# Antibody replacements against a DUF7660 family protein

A tyrosine just before the C-terminal glutamate marks the site on this target, a DUF7660 family protein (or one domain of it) from Streptomycetaceae. Helices and acidic loops surround it. All structures and binding outcomes here are computed, not measured.

Target: MPQPLNPGDRIPDQDAFAAFLARLHEDCRQRGDQWENVTLERFLEALAAWVSTGPAWYECNLQEPLPSDGNWTYLAHALMAATMYE

Starting antibody Fv: VH: QVQLVQSGSELKKPGASVKVSCKASGYTFTSRVFNWVRQAPGQGLEWMGWIVTHWGMLTYAQGFTGRFVFSLDTSVSTAYLQISSLKAEDTAVYYCARRLRYRNSYSSSRDGLSVWGQGTTVTVSS VL: DIQMTQSPSTLSASVGDRVTITCRASQSIRDKLAWYQQKPGKAPKLLIYKASNLYSGVPSRFSGSGSGTEFTLTISSLQPDDFATYYCQQRYLVFRTFGQGTKLEIK

This is the structural model for those sequences.
Amino acid sequence: MPQPLNPGDRIPDQDAFAAFLARLHEDCRQRGDQWENVTLERFLEALAAWVSTGPAWYECNLQEPLPSDGNWTYLAHALMAATMYE
Amino acid sequence: QVQLVQSGSELKKPGASVKVSCKASGYTFTSRVFNWVRQAPGQGLEWMGWIVTHWGMLTYAQGFTGRFVFSLDTSVSTAYLQISSLKAEDTAVYYCARRLRYRNSYSSSRDGLSVWGQGTTVTVSS
Amino acid sequence: DIQMTQSPSTLSASVGDRVTITCRASQSIRDKLAWYQQKPGKAPKLLIYKASNLYSGVPSRFSGSGSGTEFTLTISSLQPDDFATYYCQQRYLVFRTFGQGTKLEIK
């Protein structure tokens, strides 16, 4: 099953983000037992922590600056990370 | 019983590369995240980052970008740390670590590394 | 980046003593603190998670307390097996950080 966001892909607009969310939801249904954060509380906690480190994470791991105006690709990365972030 | 078994100690010259393996085994429900931790001789523990099995998603701590590469082979439940262009200051024990998550406990804590490999000593000297 | 500062760096104590080790965070980490014990040549062992929760199999003489920026690890009656180095770790931000360690030695 493909990842909700493959390496190098971008989420250019709202329609693409909605499609990403549908893929993430389906991954939860099919392979949610492989997610680290399976409760809403744990997911929200992980999401908040991931977003707080966004600029540093982008620089260290993508060699790109975090976009100053936010973007849908950033949100998609944050949501994927929130499923697994310890 | 979950175990993390690491590859053996390595003696390397500056400029070489090393690849440390960390194989997970056991029956229990476990975290899908492999953490890497470094400990230089006589020094404290230093978190290097992690790799996530589900997405292959990587996080490197500041100071560990560039020459350090995490990778994963899910078919054999093994995580790898590769260090290229080795320097003397890379001499350290390298640990892999994970947390456990029990199936029937949503309070099983992501706030602790409960399973550790035995450590792999990498020595870099002329 | 969140700095974790442990005190003292070295602590000398006798069997039976009550021992307290402190860990201070450079900003609030709520209760997202873990404590580990490490003996020479061995991997660390988890003692406490979420500041005050005792990990399975850890003797009840160990306890943790604190929240925000100040945390303590207490050993109520020191045993010979407890002489080791102790590390705190914040797990609040993605970039985890350890304290520099506290070595607990026989007096």
């Amino acid at each position: 099953m493909p990842q909700p966001l493959n390496p190098g892909d971008r989420i250019p607009d709202q329609d693409a983000f909605a499609a990403f969310l549908a893929r993430l939801h389906e991954d939860c249904r099919q392979r949610g037992d492989q997610w680290e954060n399976v409760t809403l509380e744990r997911f929200l906690e992980a999401l908040a922590a991931w977003v707080s480190t966004g600029p540093a994470w982008y620089e260290c791991n993508l060699q790109e600056p975090l976009p100053s105006d936010g973007n849908w690709t950033y949100l998609a990365h944050a949501l994927m990370a929130a499923t697994m972030y310890e | 019983q979950v175990q993390l078994v690491q590859s053996g100690s390595e003696l390397k010259k500056p400029g070489a590369s090393v690849k440390v393996s960390c194989k997970a085994s056991g029956y229990t429900f476990t975290s899908r995240v492999f953490n890497w931790v470094r400990q230089a001789p006589g020094q404290g523990l230093e978190w290097m980052g992690w790799i996530v099995t589900h997405w292959g998603m990587l996080t490197y701590a500041q100071g560990f970008t560039g020459r350090f590469v995490f990778s994963l082979d899910t078919s054999v439940s093994t995580a790898y740390l590769q260090i290229s262009s080795l320097k003397a200051e890379d001499t350290a024990v390298y640990y892999c670590a994970r947390r456990l998550r029990y199936r029937n406990s949503y309070s099983s804590s992501r706030d602790g590394l409960s399973v550790w490999g035995q450590g792999t000593t990498v020595t870099v000297s002329s | 980046d969140i700095q974790m500062t442990q005190s003292p760096s070295t602590l000398s104590a006798s069997v039976g003593d009550r021992v307290t080790i402190t860990c201070r965070a450079s900003q609030s980490i709520r209760d997202k603190l873990a404590w580990y014990q490490q003996k020479p040549g061995k991997a660390p062992k988890l003692l406490i998670y979420k500041a005050s929760n005792l990990y399975s199999g850890v003797p009840s003489r160990f306890s943790g307390s604190g929240s925000g920026t100040e945390f303590t690890l207490t050993i109520s009656s020191l045993q010979p097996d407890d002489f080791a180095t102790y590390y705190c770790q914040q797990r609040y931000l993605v970039f985890r950080t350890f304290g520099q360690g506290t070595k607990l030695e026989i007096k």

Numbering is sequential along each chain. Replaced residues are the antibody's, and their contact partners are the target's. Each variant is built on and compared with the best design so far, initially this Fv.

## Heavy-chain Tyr106→Arg, Ser109→Thr; light-chain Leu93→Asn

Tyr106 and Ser109 graze target Arg42, and Leu93's backbone hydrogen-bonds to Tyr85. What does replacing them do?

Prediction: Affinity is essentially unchanged. Asn93 keeps the bond, which probably needs no particular side chain.

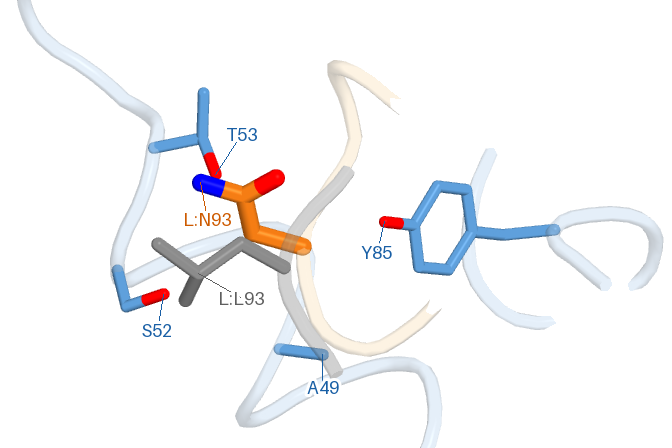
Light-chain Leu93→Asn near target Thr53 and Tyr85, with old side chains gray, new ones orange and target residues blue. Each close-up shows one of several predicted models, with close polar atoms joined by dashes; the text counts only contacts that most of the models share.

## Heavy-chain His54→Tyr, Met57→Glu; light-chain Tyr92→Phe

His54 hydrogen-bonds to target Asp27 and Gln34, Met57 lies against Trp50 and Trp57, and Tyr92's backbone bonds to Tyr85. How does this variant fare?

Prediction: It performs comparably in silico. Tyr54 reaches Trp35 and Glu57 bonds to Tyr85, perhaps offsetting lost tryptophan packing and backbone bonds.

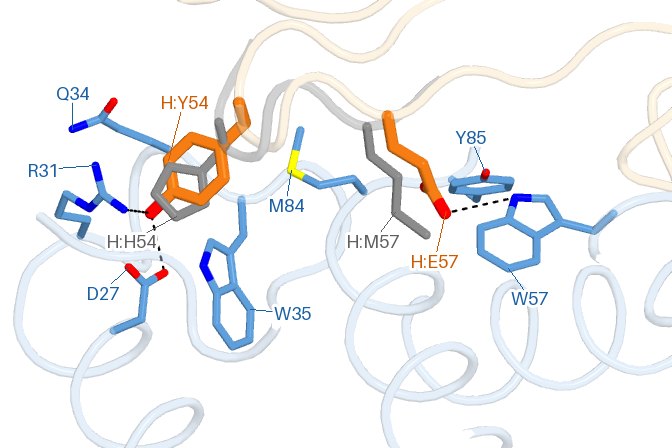
Heavy-chain His54→Tyr and Met57→Glu with target Asp27, Trp35 and Tyr85.

## Heavy-chain Trp50→Tyr; light-chain Arg91→Gly, Arg96→Lys

Heavy-chain Trp50 rests on target Tyr85, Arg91 pairs with Glu86, and Arg96 bonds to both. What do smaller residues do?

Prediction: Expected binding holds steady. Lys96 keeps both hydrogen bonds, and heavy-chain Arg99 takes over the salt bridge, apparently compensating.

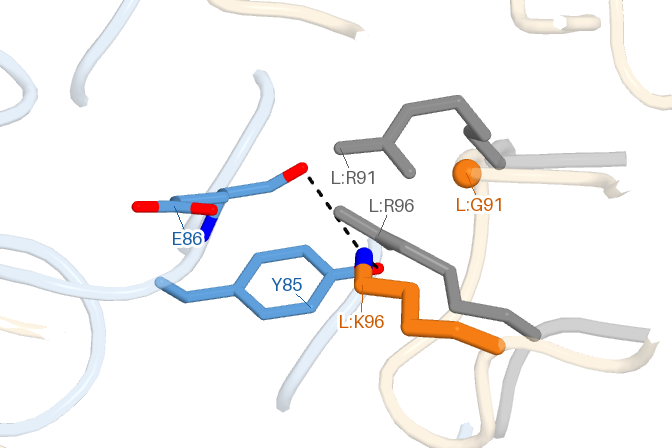
Light-chain Arg96→Lys and Arg91→Gly beside target Tyr85 and Glu86.

## Heavy-chain Thr59→Asp; light-chain Val94→Ser, Arg96→Gly

Thr59 bonds to target Trp57, Val94 nestles among Trp50, Thr53 and Tyr85, and Arg96 holds the terminus. What follows their replacement?

Prediction: Predicted affinity decreases, and no reliable pose emerges. Losing both nonpolar packing and Arg96's hydrogen bonds may be responsible.

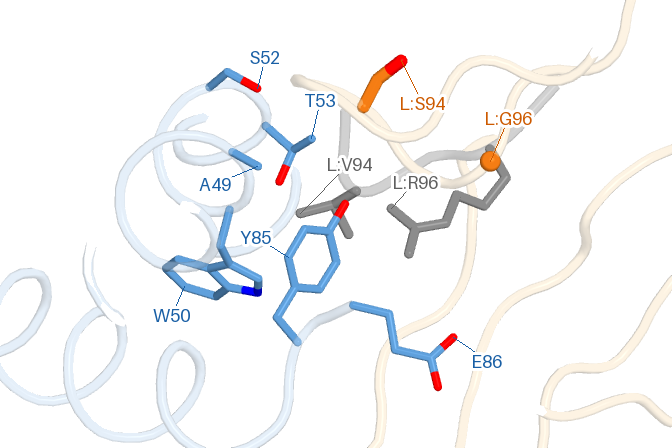
Light-chain Val94→Ser and Arg96→Gly near target Trp50, Tyr85 and Glu86.

## Heavy-chain Val33→Lys, Arg99→Tyr, Arg110→Tyr

Val33 touches target Glu36 and Glu86, while Arg99 and Arg110 pair with Glu36 and Glu45 respectively. Does rearranging charge matter?

Prediction: Modelled affinity stays level. Both salt bridges disappear, but Lys33 forms one with Glu86, possibly making up the difference.

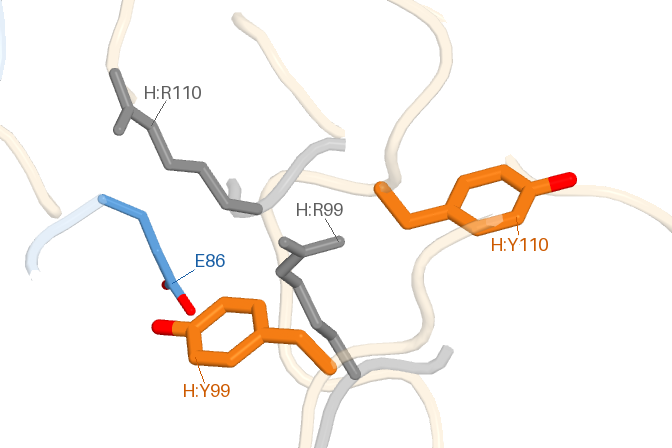
Heavy-chain Arg110→Tyr and Arg99→Tyr near target Glu86, with the old binder overlaid on the new pose.

## Heavy-chain Arg32→Ser, Trp50→Ala, Thr59→Asn

Arg32's backbone bonds to target Glu36, heavy-chain Trp50 meets Tyr85, and Thr59 bonds to Trp57. What changes?

Prediction: The designs are about even in silico. Asn59 now lies against Tyr85, perhaps covering for the missing ring.

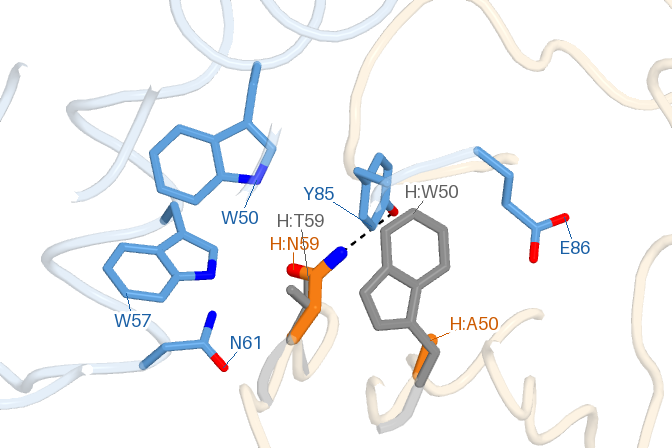
Heavy-chain Thr59→Asn and Trp50→Ala with target Trp57 and Tyr85.

## Heavy-chain Thr59→Ile, Tyr106→Phe; light-chain Val94→Pro

Thr59 bonds to target Trp57, Tyr106 brushes Arg42, and Val94 contacts Trp50, Thr53 and Tyr85. How do these nonpolar replacements do?

Prediction: Similar binding is expected. Ile59 touches both tryptophans and Pro94 retains valine's packing, suggesting that compact nonpolar groups fit despite two lost hydrogen bonds.

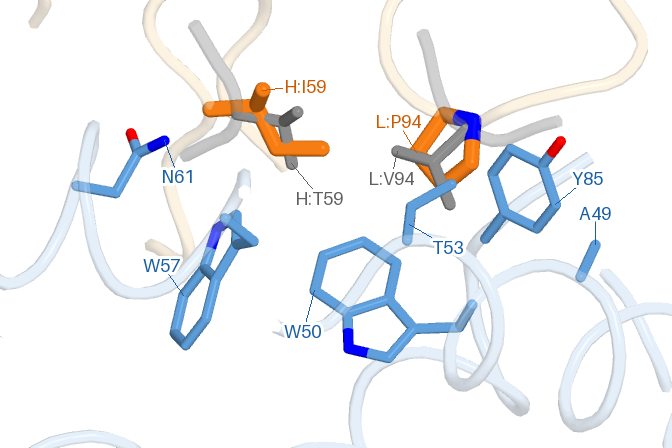
Light-chain Val94→Pro and heavy-chain Thr59→Ile near target Trp50, Trp57 and Tyr85.

## Heavy-chain His54→Tyr, Asp111→Tyr; light-chain Leu93→Asn

His54 bonds to target Asp27 and Gln34, Asp111 has no stable partner, and Leu93's backbone meets Tyr85. What is the combined effect?

Prediction: Predicted affinity increases, and all three carry forward. Tyr54 hydrogen-bonds to Asp27, Arg31 and Trp35, Tyr111 bonds to Glu45, and Asn93 touches Thr53. Tyr54 and Asn93 appeared earlier in neutral variants, so exchanging an acid for tyrosine near Glu45 may matter, though it is never tested alone.

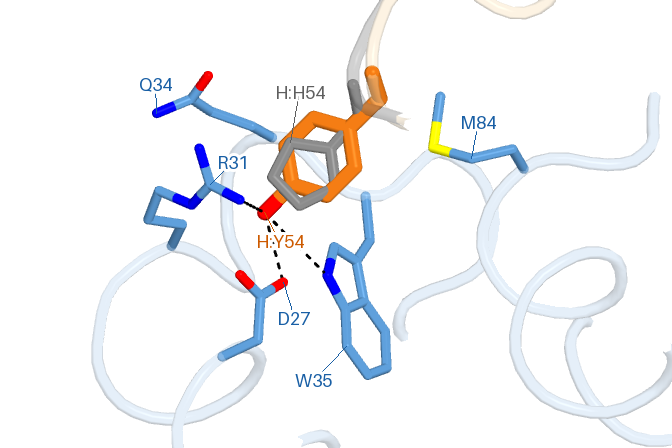
Heavy-chain His54→Tyr among target Asp27, Arg31 and Trp35.

## Heavy-chain Tyr111→Pro; light-chain Val94→Arg, Phe95→His

Tyr111 bonds to target Glu45, Val94 sits among aromatic rings, and Phe95 covers Ala56. What results?

Prediction: The variant underperforms in silico, with no dependable pose. Arginine may be too long and charged for that cluster, and proline cannot supply tyrosine's hydrogen bond.

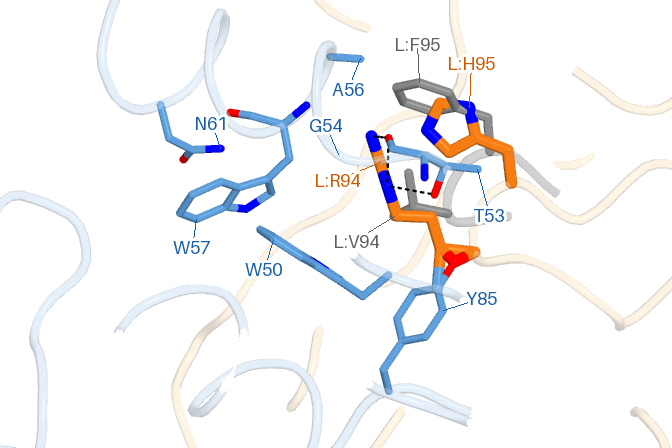
Light-chain Val94→Arg and Phe95→His near target Trp50, Ala56 and Trp57.

## Heavy-chain Tyr54→Trp, Tyr111→Asn; light-chain Val94→Arg

Tyr54 bonds to target Asp27, Arg31 and Trp35, Tyr111 to Glu45, and Val94 to Tyr85 through its backbone. How does this set compare?

Prediction: A weaker binder is expected, and its placement is uncertain. Larger residues at 54 and 94 could crowd the interface.

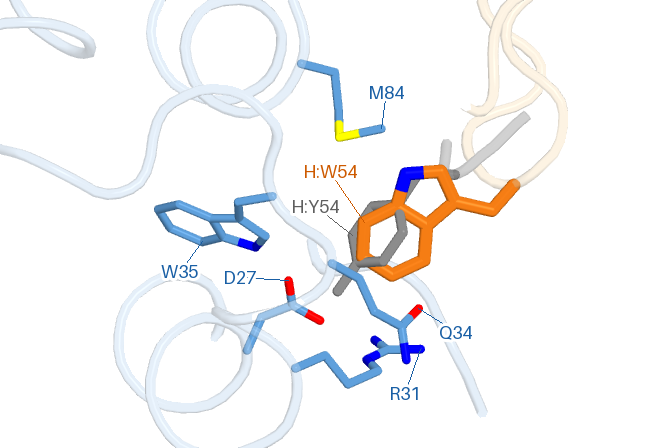
Heavy-chain Tyr54→Trp beside target Asp27, Arg31 and Trp35.

## Heavy-chain Tyr54→Arg, Ser105→Phe; light-chain Phe95→Tyr

Tyr54 sits by target Asp27 and Arg31, Ser105 lacks steady contacts, and Phe95 touches Ala56. What happens?

Prediction: Computed affinity decreases, without a trustworthy pose. Repulsion between Arg54 and target Arg31 is one possible cause.

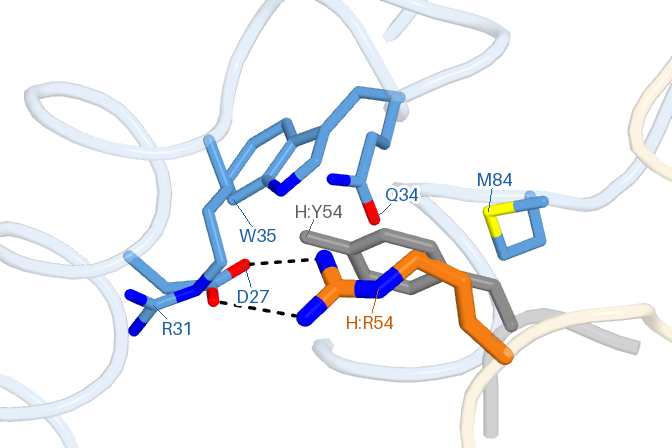
Heavy-chain Tyr54→Arg near target Asp27 and Arg31.

## Heavy-chain Tyr54→Trp, Asn104→Glu, Ser107→Thr

Tyr54 hydrogen-bonds to three target residues, whereas Asn104 and Ser107 have no lasting contacts. How does the variant perform?

Prediction: It underperforms in silico and finds no convincing pose. Suspicion falls on Trp54, which is bulkier and lacks tyrosine's hydroxyl.

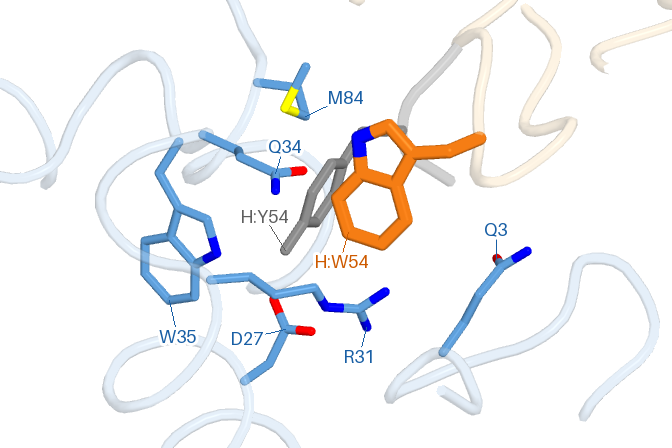
Heavy-chain Tyr54→Trp with target Asp27, Gln34 and Trp35.

## Heavy-chain Gly56→Glu, Arg99→Thr, Tyr106→Arg

Gly56 skims target Gln3, Arg99 pairs with Glu36, and Tyr106 skims Arg42. What does shifting these charges bring?

Prediction: This variant outperforms in silico and becomes the best design so far. The contacts do not explain why: Glu56 only brushes Pro7, Thr99 loses the salt bridge, and Arg106 approaches the like-charged Arg42.

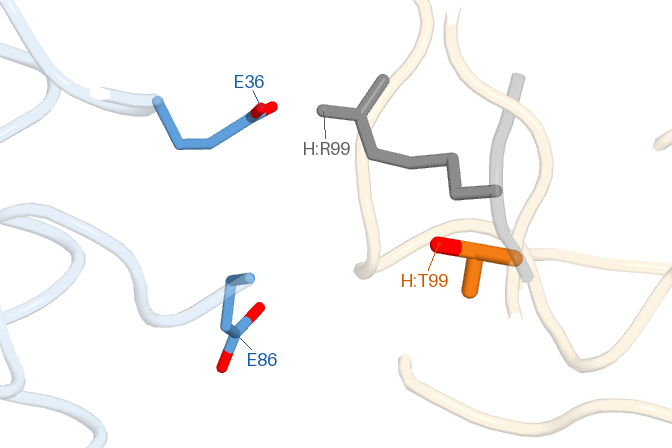
Heavy-chain Arg99→Thr near target Glu36 and Glu86.

## Heavy-chain Val33→Thr, Leu58→Pro; light-chain Tyr92→Gln

Val33 has no steady partner, Leu58 grazes target Trp57, and Tyr92's backbone bonds to Tyr85. Where does this variant land?

Prediction: It is expected to be a weaker binder. The Tyr85 bond disappears, as in the neutral Phe92 variant, so proline's backbone constraint may contribute.

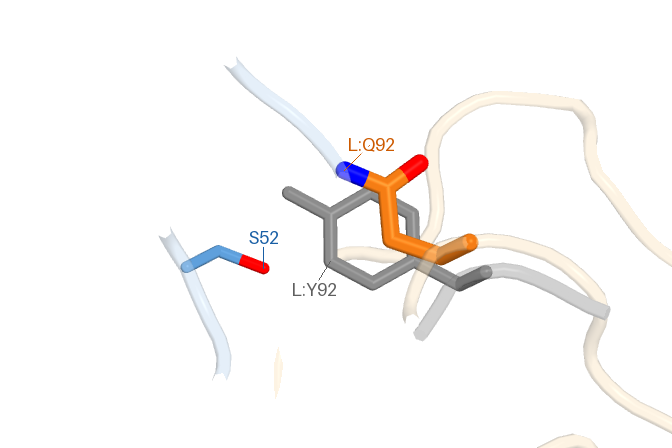
Light-chain Tyr92→Gln near target Ser52.

## Heavy-chain Val52→Pro, Tyr54→Arg; light-chain Arg96→Met

Val52 touches target Met84, Tyr54 bonds to Asp27, Arg31 and Trp35, and Arg96 bonds to Tyr85. What is the result?

Prediction: Predicted affinity decreases sharply. Arg54 pairs with Asp27 but sits near Arg31, Met96 loses the hydrogen bond, and heavy-chain Trp55 leaves Leu24 and Asp27. Both ends of the interface appear disturbed.

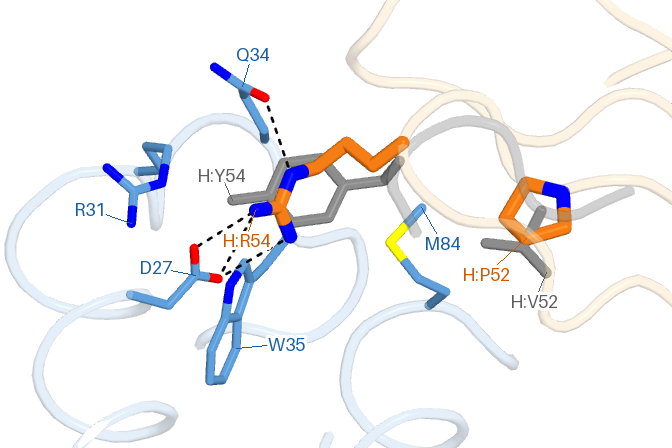
Heavy-chain Tyr54→Arg and Val52→Pro with target Asp27, Arg31 and Met84.

## Heavy-chain Thr59→Ala, Ser109→Asp, Arg110→Thr

Thr59 bonds to target Trp57, while Ser109 and Arg110 lie against Glu86. How do the replacements fare?

Prediction: Weaker binding is expected. Ala59 scarcely reaches Trp57, and Asp109 approaches Glu45, where it is probably repelled.

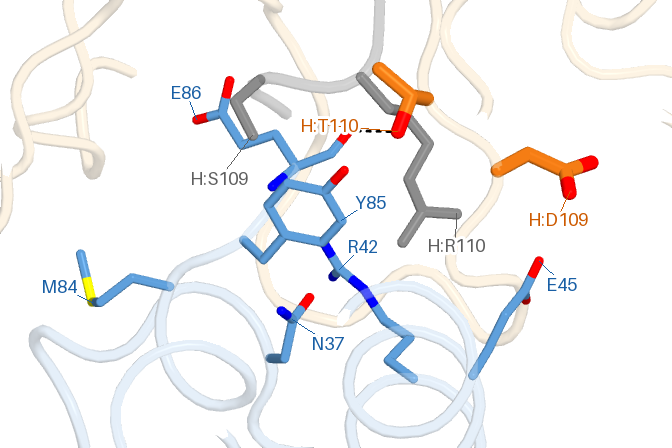
Heavy-chain Arg110→Thr and Ser109→Asp near target Glu45 and Glu86.

## Heavy-chain Trp55→Val, Glu56→Thr; light-chain Val94→Met

Trp55 contacts target Gln3, Pro4, Leu24, Asp27, Met80 and Thr83. Glu56 brushes Pro7, and Val94 meets Trp50 and Trp57. What follows?

Prediction: The variant underperforms by a wide margin in silico. Met94 preserves valine's contacts, but Val55 reaches only Gln3 and Met80, making the lost indole the likeliest cause.

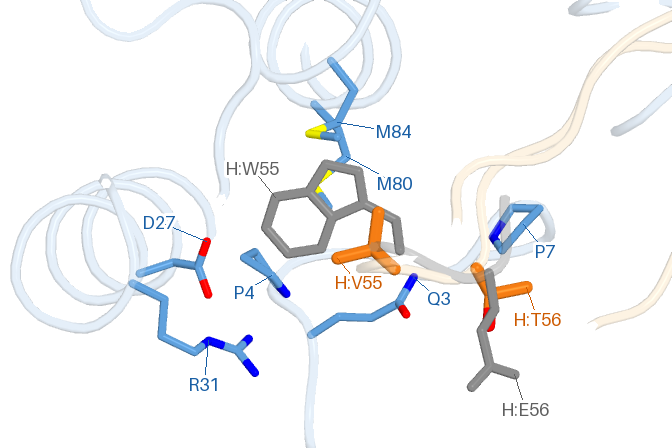
Heavy-chain Trp55→Val and Glu56→Thr near target Gln3, Pro7 and Met80.

## Heavy-chain Val33→Thr, Val52→Ile, Tyr102→Asn

Val52 rests on target Met84, while Val33 and Tyr102 lack steady contacts. What do these replacements do?

Prediction: Predicted affinity increases greatly, and all three are kept. Thr33 touches Glu86, Ile52 stays on Met84, and Asn102 remains unengaged. New hydrogen bonds join heavy-chain Leu58 to Trp57 and Ser109 to Glu36. Isoleucine may fill space better, but no replacement is isolated, and Thr33 also appeared in a weaker prediction.

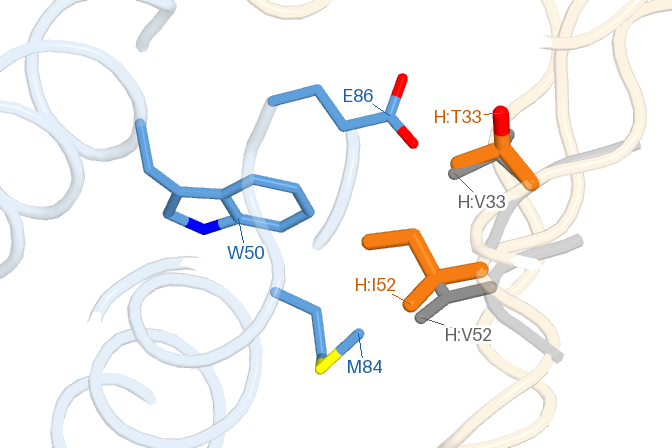
Heavy-chain Val52→Ile and Val33→Thr with target Met84 and Glu86.

## What does this target want from a binder?

That last variant is the best overall, expected to be a much stronger binder than the starting Fv. It carries heavy-chain Thr33, Ile52, Tyr54, Glu56, Thr99, Asn102, Arg106 and Tyr111, plus light-chain Asn93.

Final design: VH: QVQLVQSGSELKKPGASVKVSCKASGYTFTSRTFNWVRQAPGQGLEWMGWIITYWEMLTYAQGFTGRFVFSLDTSVSTAYLQISSLKAEDTAVYYCARTLRNRNSRSSSRYGLSVWGQGTTVTVSS VL: DIQMTQSPSTLSASVGDRVTITCRASQSIRDKLAWYQQKPGKAPKLLIYKASNLYSGVPSRFSGSGSGTEFTLTISSLQPDDFATYYCQQRYNVFRTFGQGTKLEIK

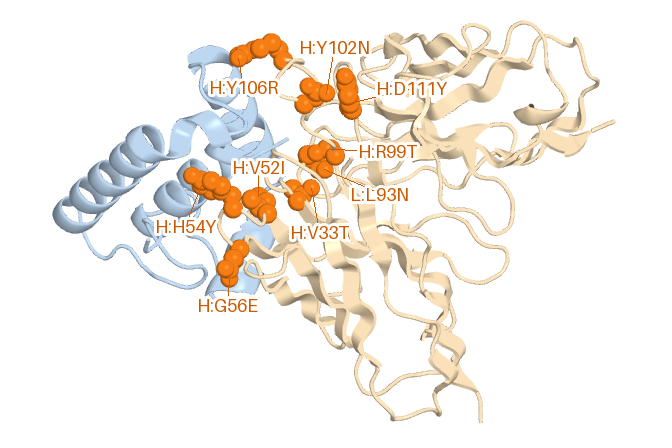
The final complex, with the target pale blue, the binder pale orange and changed side chains as orange spheres.

On the heavy chain, the predictions favor tryptophan at 55 against target Leu24 and Met80, tyrosine at 54 between Asp27, Arg31 and Trp35, and a branched nonpolar residue at 52 on Met84.

On the light chain, they favor backbone hydrogen bonds from positions 92–94 to target Tyr85, a compact nonpolar residue at 94, and arginine or lysine at 96 for the terminus. Basic residues complement target Glu36 and Glu45, although some individual salt bridges appear dispensable.

The predictions argue against shrinking heavy-chain Trp55, putting arginine or tryptophan at heavy-chain 54, placing arginine at light-chain 94, removing the charge at light-chain 96, or adding an acid near target Glu45. Each preference is inferred from replacements made together.